Interface edits in a minibinder against a Shewanella YchJ family protein

The target was a YchJ family protein from Shewanella, possibly a single domain of it, and the binder was a 64-residue miniprotein.

Target sequence: MMNPNIDPTRPCPCCSLKTYNDCCQPLHLGVKALNPEQLMRSRFSAFYLGLFAYLIDTHHKNYLFDLTQQTLSDGPQPHWLTLDVISSNVIGDQGTVTFQAWFRDNKSNALDAIHEYSNFIKENGRWYYTDGVQKDPVYPKRNALCVCGSSKKFKQCCL

Starting binder sequence: MSREERKRELVEKALPLIKERLRENGGDDDELRRALYRYFFSIEGDELIEVAIKYGLIDESEAE

Predicted complex (target, then binder):
């Protein structure tokens, strides 16, 4: 169930530079993802917004283990910052997305990222996330823009 | 049992034990929180198993 307090005109959490209602919200309301990148962006937005049912529904059952909405909502959850989609590819009913999802630890406030080469499969006309290969975070250079979404340099913001 | 089935069993065993250990220390363990963040986001089971072994929550012989 969607949180009715989410402002549909806010910048989309997935960092596509679109508003939520023109980007991820339709997918959260049932529109099928066109490709793995769109699905990945919508899943990051769901983590950011706490839409845990969506995450369960878009994760392939054979790869979900025993995760449930309750498992996800009980936490812990980090403080999500931004998503950087690096590349994506689709061949038939299989796809991949490489991304860095930036966050701060909810206790230590340490900056970290999930850097992942993620796999997706399409079944019955729907894309599903399956699993991925973890990679080390690649932090911005000290003088580059910060990954928190501010206009500040990394060294003077989140470093 | 296949390697994937074995890994699944270890993850299912480790997850509640890690959550309980984290709860016991008031949520104050960066390594346990990180393993859970990655598992929830990516179903990253290898780190979850490694951390469970490190903390003595499952036996190293069970991971072989």
């Amino acid at each position: 169930m969607m949180n009715p307090n989410i402002d549909p005109t806010r910048p989309c959490p997935c960092c596509s530079l679109k508003t939520y209602n023109d980007c991820c919200q339709p997918l959260h309301l049932g529109v099928k993802a066109l490709n793995p990148e769109q699905l990945m962006r919508s899943r990051f937005s769901a983590f950011y917004l706490g839409l845990f049912a969506y995450l369960i529904d878009t994760h392939h059952k054979n790869y979900l283990f025993d995760l449930t909405q309750q498992t996800l909502s009980d936490g812990p959850q980090p403080h999500w910052l931004t998503l950087d989609v690096i590349s994506s590819n689709v061949i038939g009913d299989q796809g991949t997305v490489t991304f860095q999802a930036w966050f701060r630890d909810n206790k230590s406030n340490a900056l970290d990222a999930i850097h992942e080469y993620s796999n997706f499969i399409k079944e019955n006309g729907r894309w599903y996330y399956t699993d991925g290969v973890q990679k080390d975070p690649v932090y911005p250079k000290r003088n580059a823009l910060c990954v928190c979404g501010s206009s500040k340099k990394f060294k003077q913001c989140c470093l | 049992m296949s390697r994937e089935e074995r890994k699944r069993e270890l993850v299912e065993k480790a997850l509640p034990l890690i959550k309980e250990r984290l709860r016991e220390n008031g949520g104050d363990d960066d390594e346990l929180r990180r393993a859970l963040y990655r598992y929830f986001f990516s179903i990253e089971g290898d780190e979850l198993i490694e951390v469970a072994i490190k903390y003595g929550l499952i036996d190293e012989s069970e991971a072989e």

The target site included a hydrophobic pocket formed by helix residues M40, F44 and F47 and strand residues W80, F99, A101 and I114. Around it lay a loop carrying F65, D66 and L67, a stretch from T71 to P78, and a polar segment from D105 to S108. The binder met this surface mainly through its second helix, with further contacts from its first helix and loops. All structures and binding effects described here were computed rather than measured.

Each round applied one or more binder edits to the current lead, the best design up to that point.

1. G26Y+R33N was predicted to diminish affinity greatly. In the starting design, the backbone of binder loop residue G26 hydrogen-bonded to target K107, while R33, on the second helix, formed a salt bridge with target D105 and lay against K107. The variant could not be placed reliably. A short, neutral asparagine cannot make that salt bridge, but its effect was inseparable from the loss of the flexible glycine. Neither edit was kept.

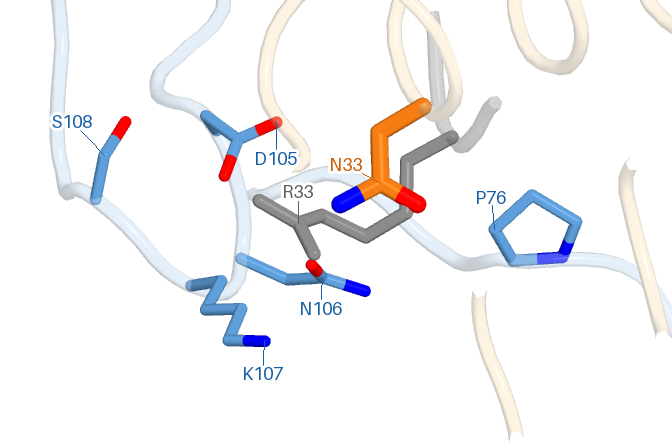
R33N near target P76 and D105 to S108, with the old side chain in gray, the new one in orange and target residues in blue. These views use one predicted model apiece and draw its polar contacts as dashes; the discussion ignores those that don't recur across predictions.

2. Relative to the current lead, K19R+E44A made the modelled interaction stronger. On the first helix, K19 had only grazed target T71, whereas R19 hydrogen-bonded to the backbone of target G75. Binder loop residue 44 rested against target Q134 before and after. Binder E12 also gained contact with target D66, despite their like charges, and binder I43 with target D131. Arginine's longer reach may have helped, although neither edit was tested alone. Both were carried forward.

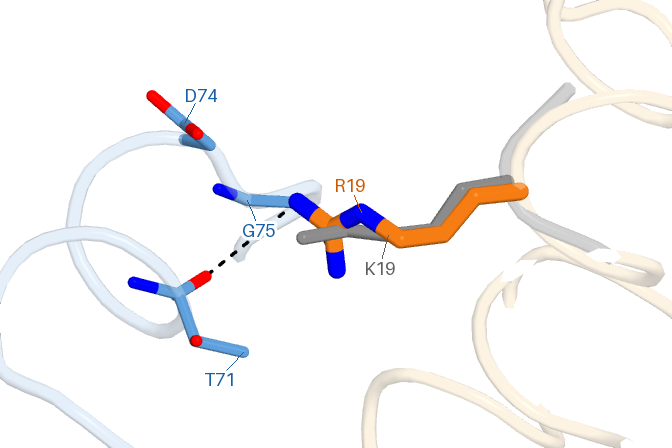
K19R beside target T71, D74 and G75.

3. The binder bearing Y37R+F41W was predicted to engage the target far less tightly than the current lead. On the second helix, Y37 had lain against target P76 to P78 and F103 and hydrogen-bonded to D105 and N106. R37 kept P78 and F103 but exchanged those bonds for a salt bridge with D105. W41 occupied the pocket as F41 had, though without touching target M40, and binder R19 lost its backbone bond. Either replacement could have disturbed the fit, and both were discarded.

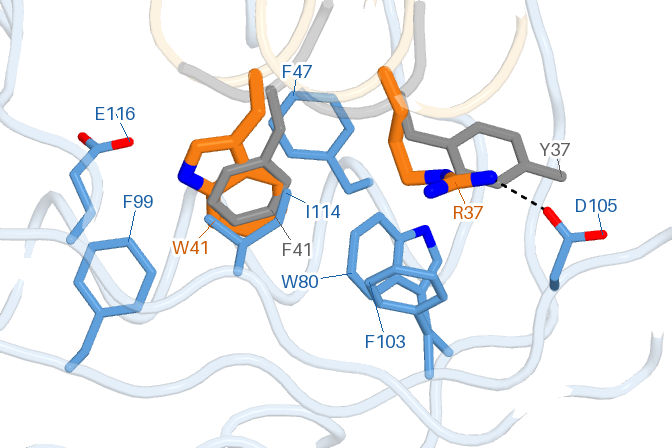
Y37R+F41W among target F47, W80, F99, F103, D105, I114 and E116.

4. The R8K+I43Y variant was expected to associate less readily than the current lead. On the first helix, K8 preserved the contact of R8 with target F65. Y43, in the loop after the second helix, still met target H59, F65 and L67 but lost D131. The larger ring may have fitted less well than isoleucine, though a cost from lysine could not be excluded. The lead was unchanged.

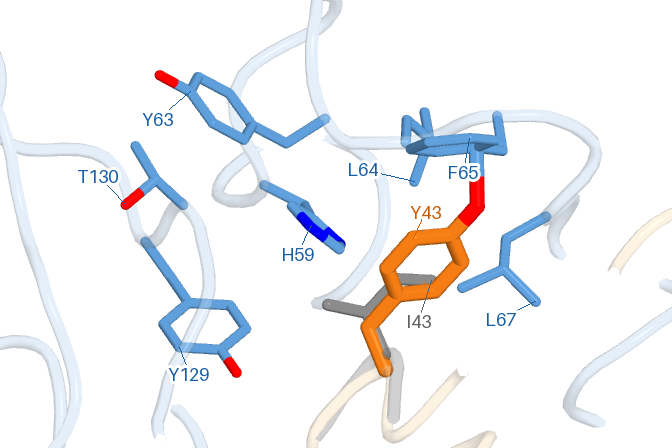
I43Y with target H59, Y63, L64, F65, L67, Y129 and T130.

5. G26R+F41I appeared in the predictions to reduce affinity sharply and was not retained. R26 lacked the glycine's backbone bond to target K107 and found no lasting partner. Within the target pocket, I41 reached only F47 and W80, suggesting that a short, branched side chain filled it poorly. New contacts, including a hydrogen bond from binder D30 to target S108, came alongside losses on the first helix.

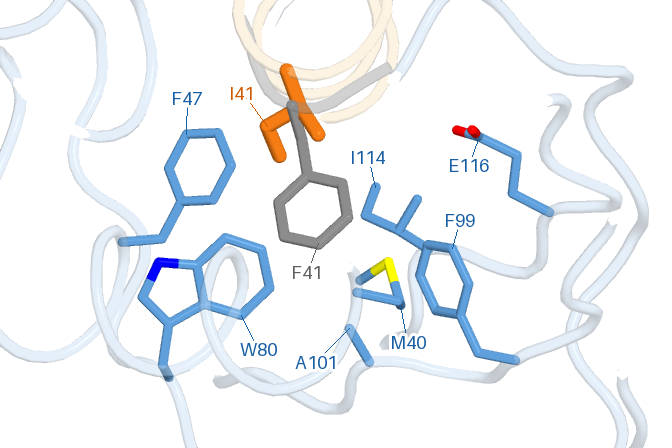
F41I among target M40, F47, W80, F99, A101, I114 and E116.

6. Compared with the current lead, L36A made the computed interaction weaker. Alanine at this second-helix position still touched target P76, as leucine had, while binder V11 lost contact with target F65. The smaller side chain probably covered less of the nonpolar proline ring. Leucine was retained.

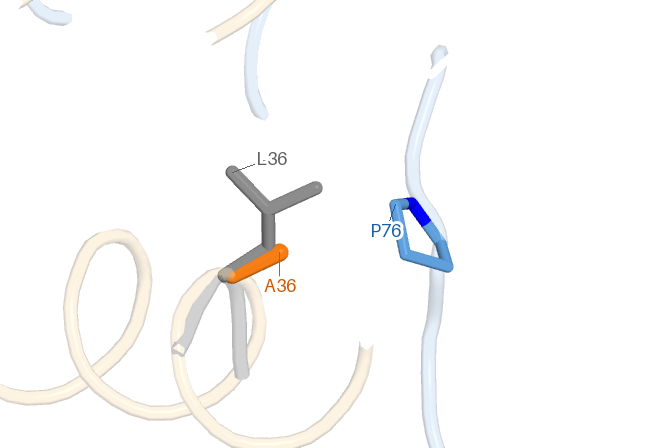
L36A beside target P76.

7. With Y37F, the binder was predicted to hold the target less tightly than the current lead did. The ring stayed against target P76, P78 and F103, but the Q77 contact and the hydrogen bonds to D105 and N106 disappeared, as did the bond from binder G26 to target K107. Because only a hydroxyl group had been removed, the result suggested that tyrosine helped secure the target's polar segment. The edit was dropped.

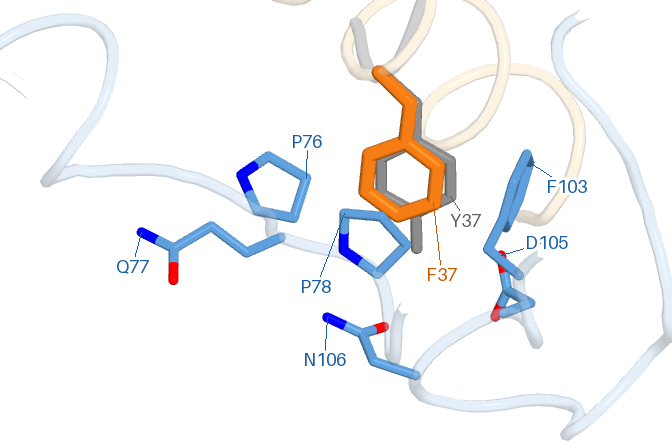
Y37F with target P76, Q77, P78, F103, D105 and N106.

8. The F40Q variant was expected to associate about as readily as the current lead. On the second helix, F40 had contacted target L67, T71, L72 and G75. Glutamine kept L72 and hydrogen-bonded to the backbone of target P76, while binder R19 and R38 gained salt bridges with target D66 and D112, respectively. These polar gains may have offset the lost packing. The lead kept F40.

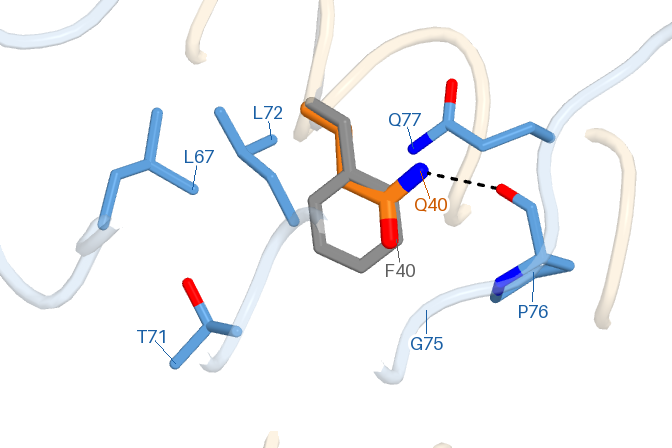
F40Q with target L67, T71, L72, G75, P76 and Q77.

9. G26Y+F41L was predicted to lower affinity severely and was set aside. No dependable bound arrangement emerged, so the new contacts were unknown. Leucine remained hydrophobic but lacked the flat ring that had met the target pocket's aromatic residues. G26Y, also present in round 1, could equally have contributed by altering the binder loop.

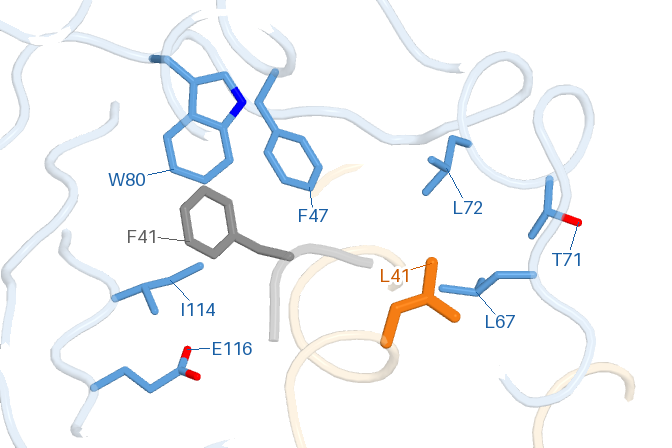
F41L laid onto the earlier design's pose, with target F47, L67, T71, L72, W80, I114 and E116.

10. Relative to the current lead, F41D made the modelled interaction far weaker. The variant had no reliable position on the target and was rejected. This single edit isolated the sensitivity of position 41. Aspartate would presumably leave much of the pocket empty while placing a negative charge among nonpolar side chains.

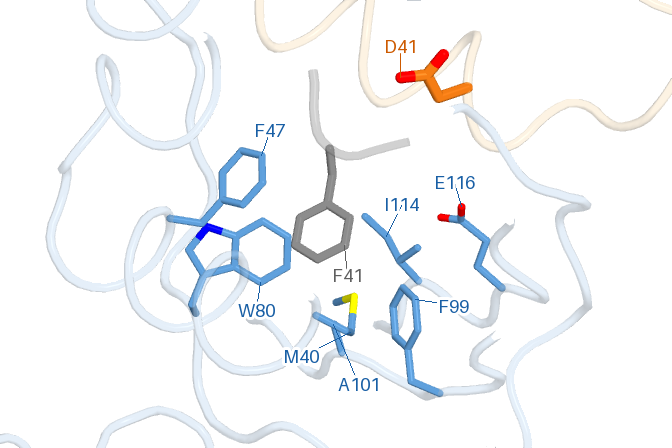
F41D superimposed on the earlier design's pose, with target M40, F47, W80, F99, A101, I114 and E116.

11. The binder bearing E12Q+F41H was computed to engage the target much less tightly than the current lead. On the first helix, Q12 removed a like-charge pairing with target D66 but also lost contact with it. H41 kept target F47, W80 and I114 and reached P78, while leaving M40, F44, F99 and A101. A smaller, more polar ring probably suited the pocket poorly, outweighing any relief of repulsion. Neither edit was adopted.

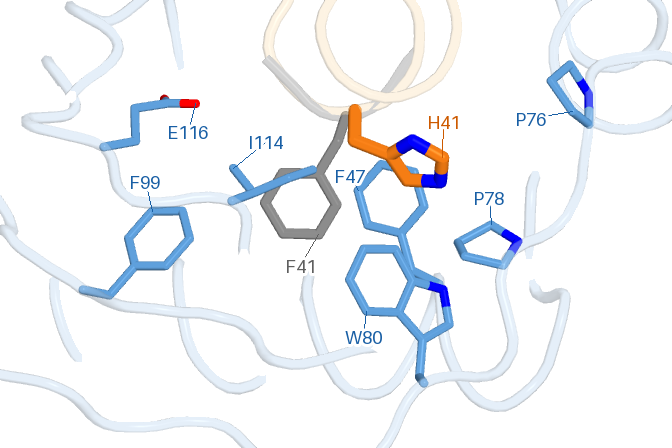
F41H among target F47, P76, P78, W80, F99, I114 and E116.

12. The G27Y+R38W variant was predicted to associate far less readily than the current lead. Binder loop residue 27 only brushed target K107, whether glycine or tyrosine. On the second helix, W38 hydrogen-bonded to target Q134 as arginine had, and added packing against F103, D112, A113, I114 and Q134. These contacts did not explain the decline, and the pair was discarded.

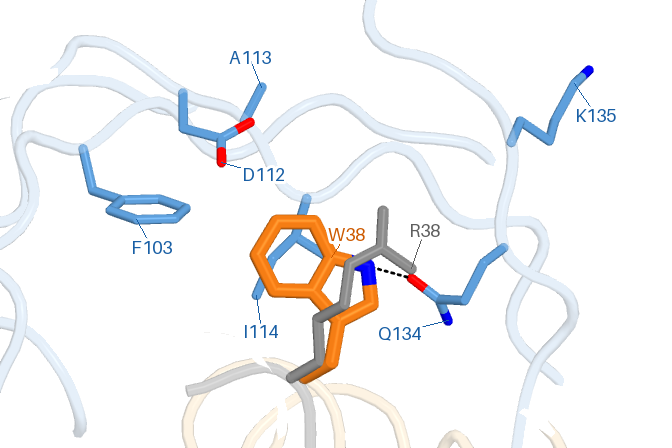
R38W with target F103, D112, A113, I114, Q134 and K135.

13. K7F appeared in the predictions to enhance affinity. Lysine at this first-helix position had made no persistent target contact, whereas phenylalanine settled against target F65, which binder R8 and V11 already touched. The added ring plausibly extended the nonpolar packing there, although binder A44 lost contact with target Q134. K7F joined K19R+E44A in the current lead.

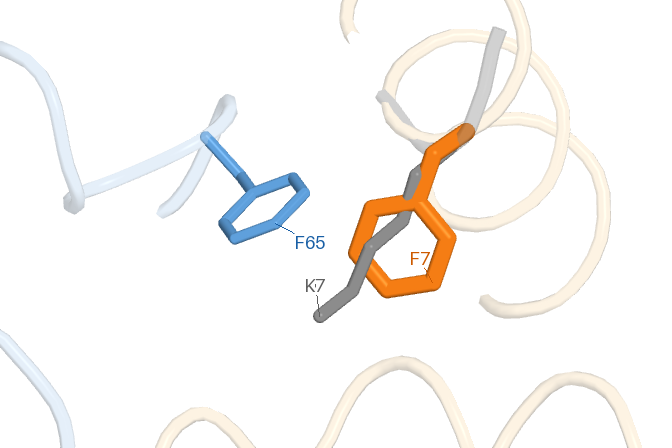
K7F beside target F65.

14. Against the current lead, L36F+F40Y made the computed interaction much weaker. F36 touched target G75 as well as P76, while Y40 kept L67, T71 and L72 but lost G75. Binder G26 and I43 also lost their links to target K107 and D131, respectively. Enlarging side chains a helical turn apart may have crowded this surface, but their separate effects were unresolved. Neither was kept.

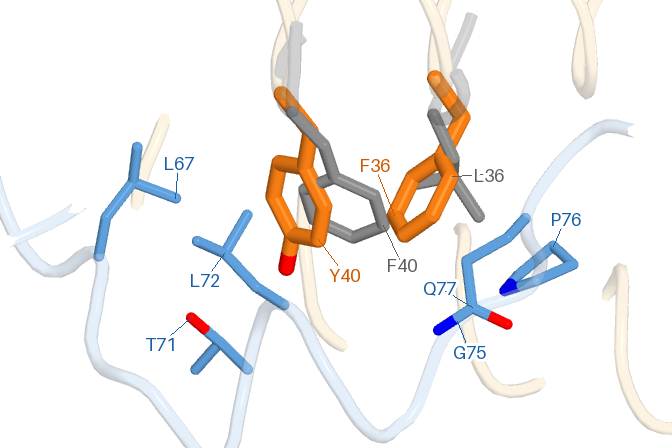
L36F+F40Y with target L67, T71, L72, G75, P76 and Q77.

15. The binder carrying R8L+F41A was expected to grip the target far less tightly than the current lead and was rejected. No trustworthy complex was obtained, leaving it unclear whether L8 could replace arginine against target F65. Removing the ring from the pocket was a likely cause, consistent with the other variants at position 41, although R8L may have added to the loss.

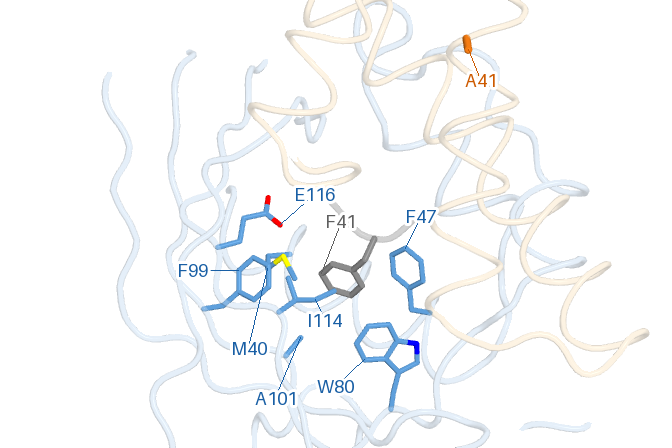
F41A laid onto the earlier design's pose, with target M40, F47, W80, F99, A101, I114 and E116.

16. R33Y was predicted to diminish affinity greatly and was not adopted. As in round 1, the binder could not be positioned with confidence, but here the arginine alone had been replaced. Neither tyrosine nor asparagine carries a positive charge, so both results fitted an important role for the salt bridge with target D105.

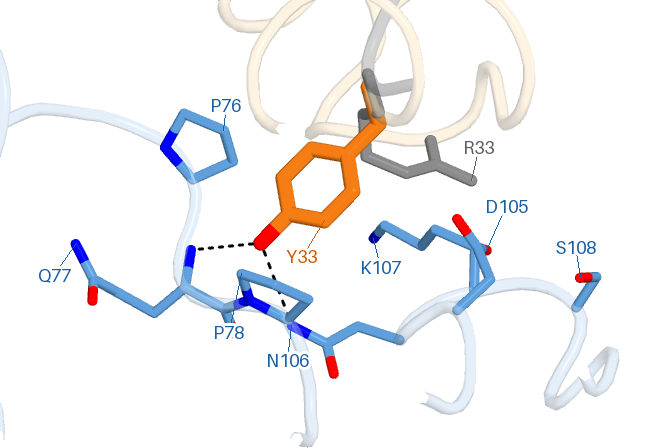
R33Y near target P76 to P78 and D105 to S108.

The best design overall carried K7F+K19R+E44A. It was predicted to bind far better than the starting design, and its interface was modelled with confidence.

Final binder sequence: MSREERFRELVEKALPLIRERLRENGGDDDELRRALYRYFFSIAGDELIEVAIKYGLIDESEAE

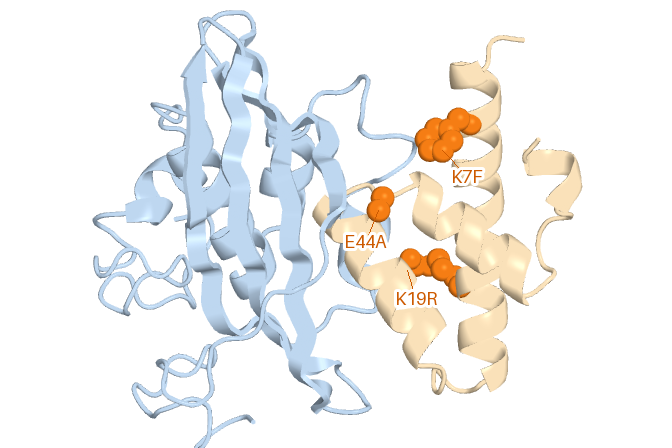
The whole final complex, with the target in pale blue, the binder in pale orange and the side chains of K7F+K19R+E44A as orange spheres.

Taken together, the predictions favored an interface anchored on the binder's second helix. They called for phenylalanine at position 41 in the hydrophobic pocket, arginine at 33 opposite target D105, and tyrosine at 37, with its ring on the target's prolines and its hydroxyl available to D105 and N106. Leucine was preferred to alanine at binder position 36, whereas position 40 accepted phenylalanine or glutamine. Predicted gains came at the margins, from an aromatic residue at position 7 against target F65, and from arginine at 19 reaching the target G75 backbone in combination with alanine at 44.

The predictions disfavored replacing binder R33, removing the Y37 hydroxyl, and every substitution tried at F41, although only aspartate was tested there alone. Paired edits gave more tentative grounds for keeping binder G26, G27, R8, R38 and I43, and for not enlarging positions 36 and 40 together. Added bulk did not reliably improve predicted binding, even when it touched more of the target.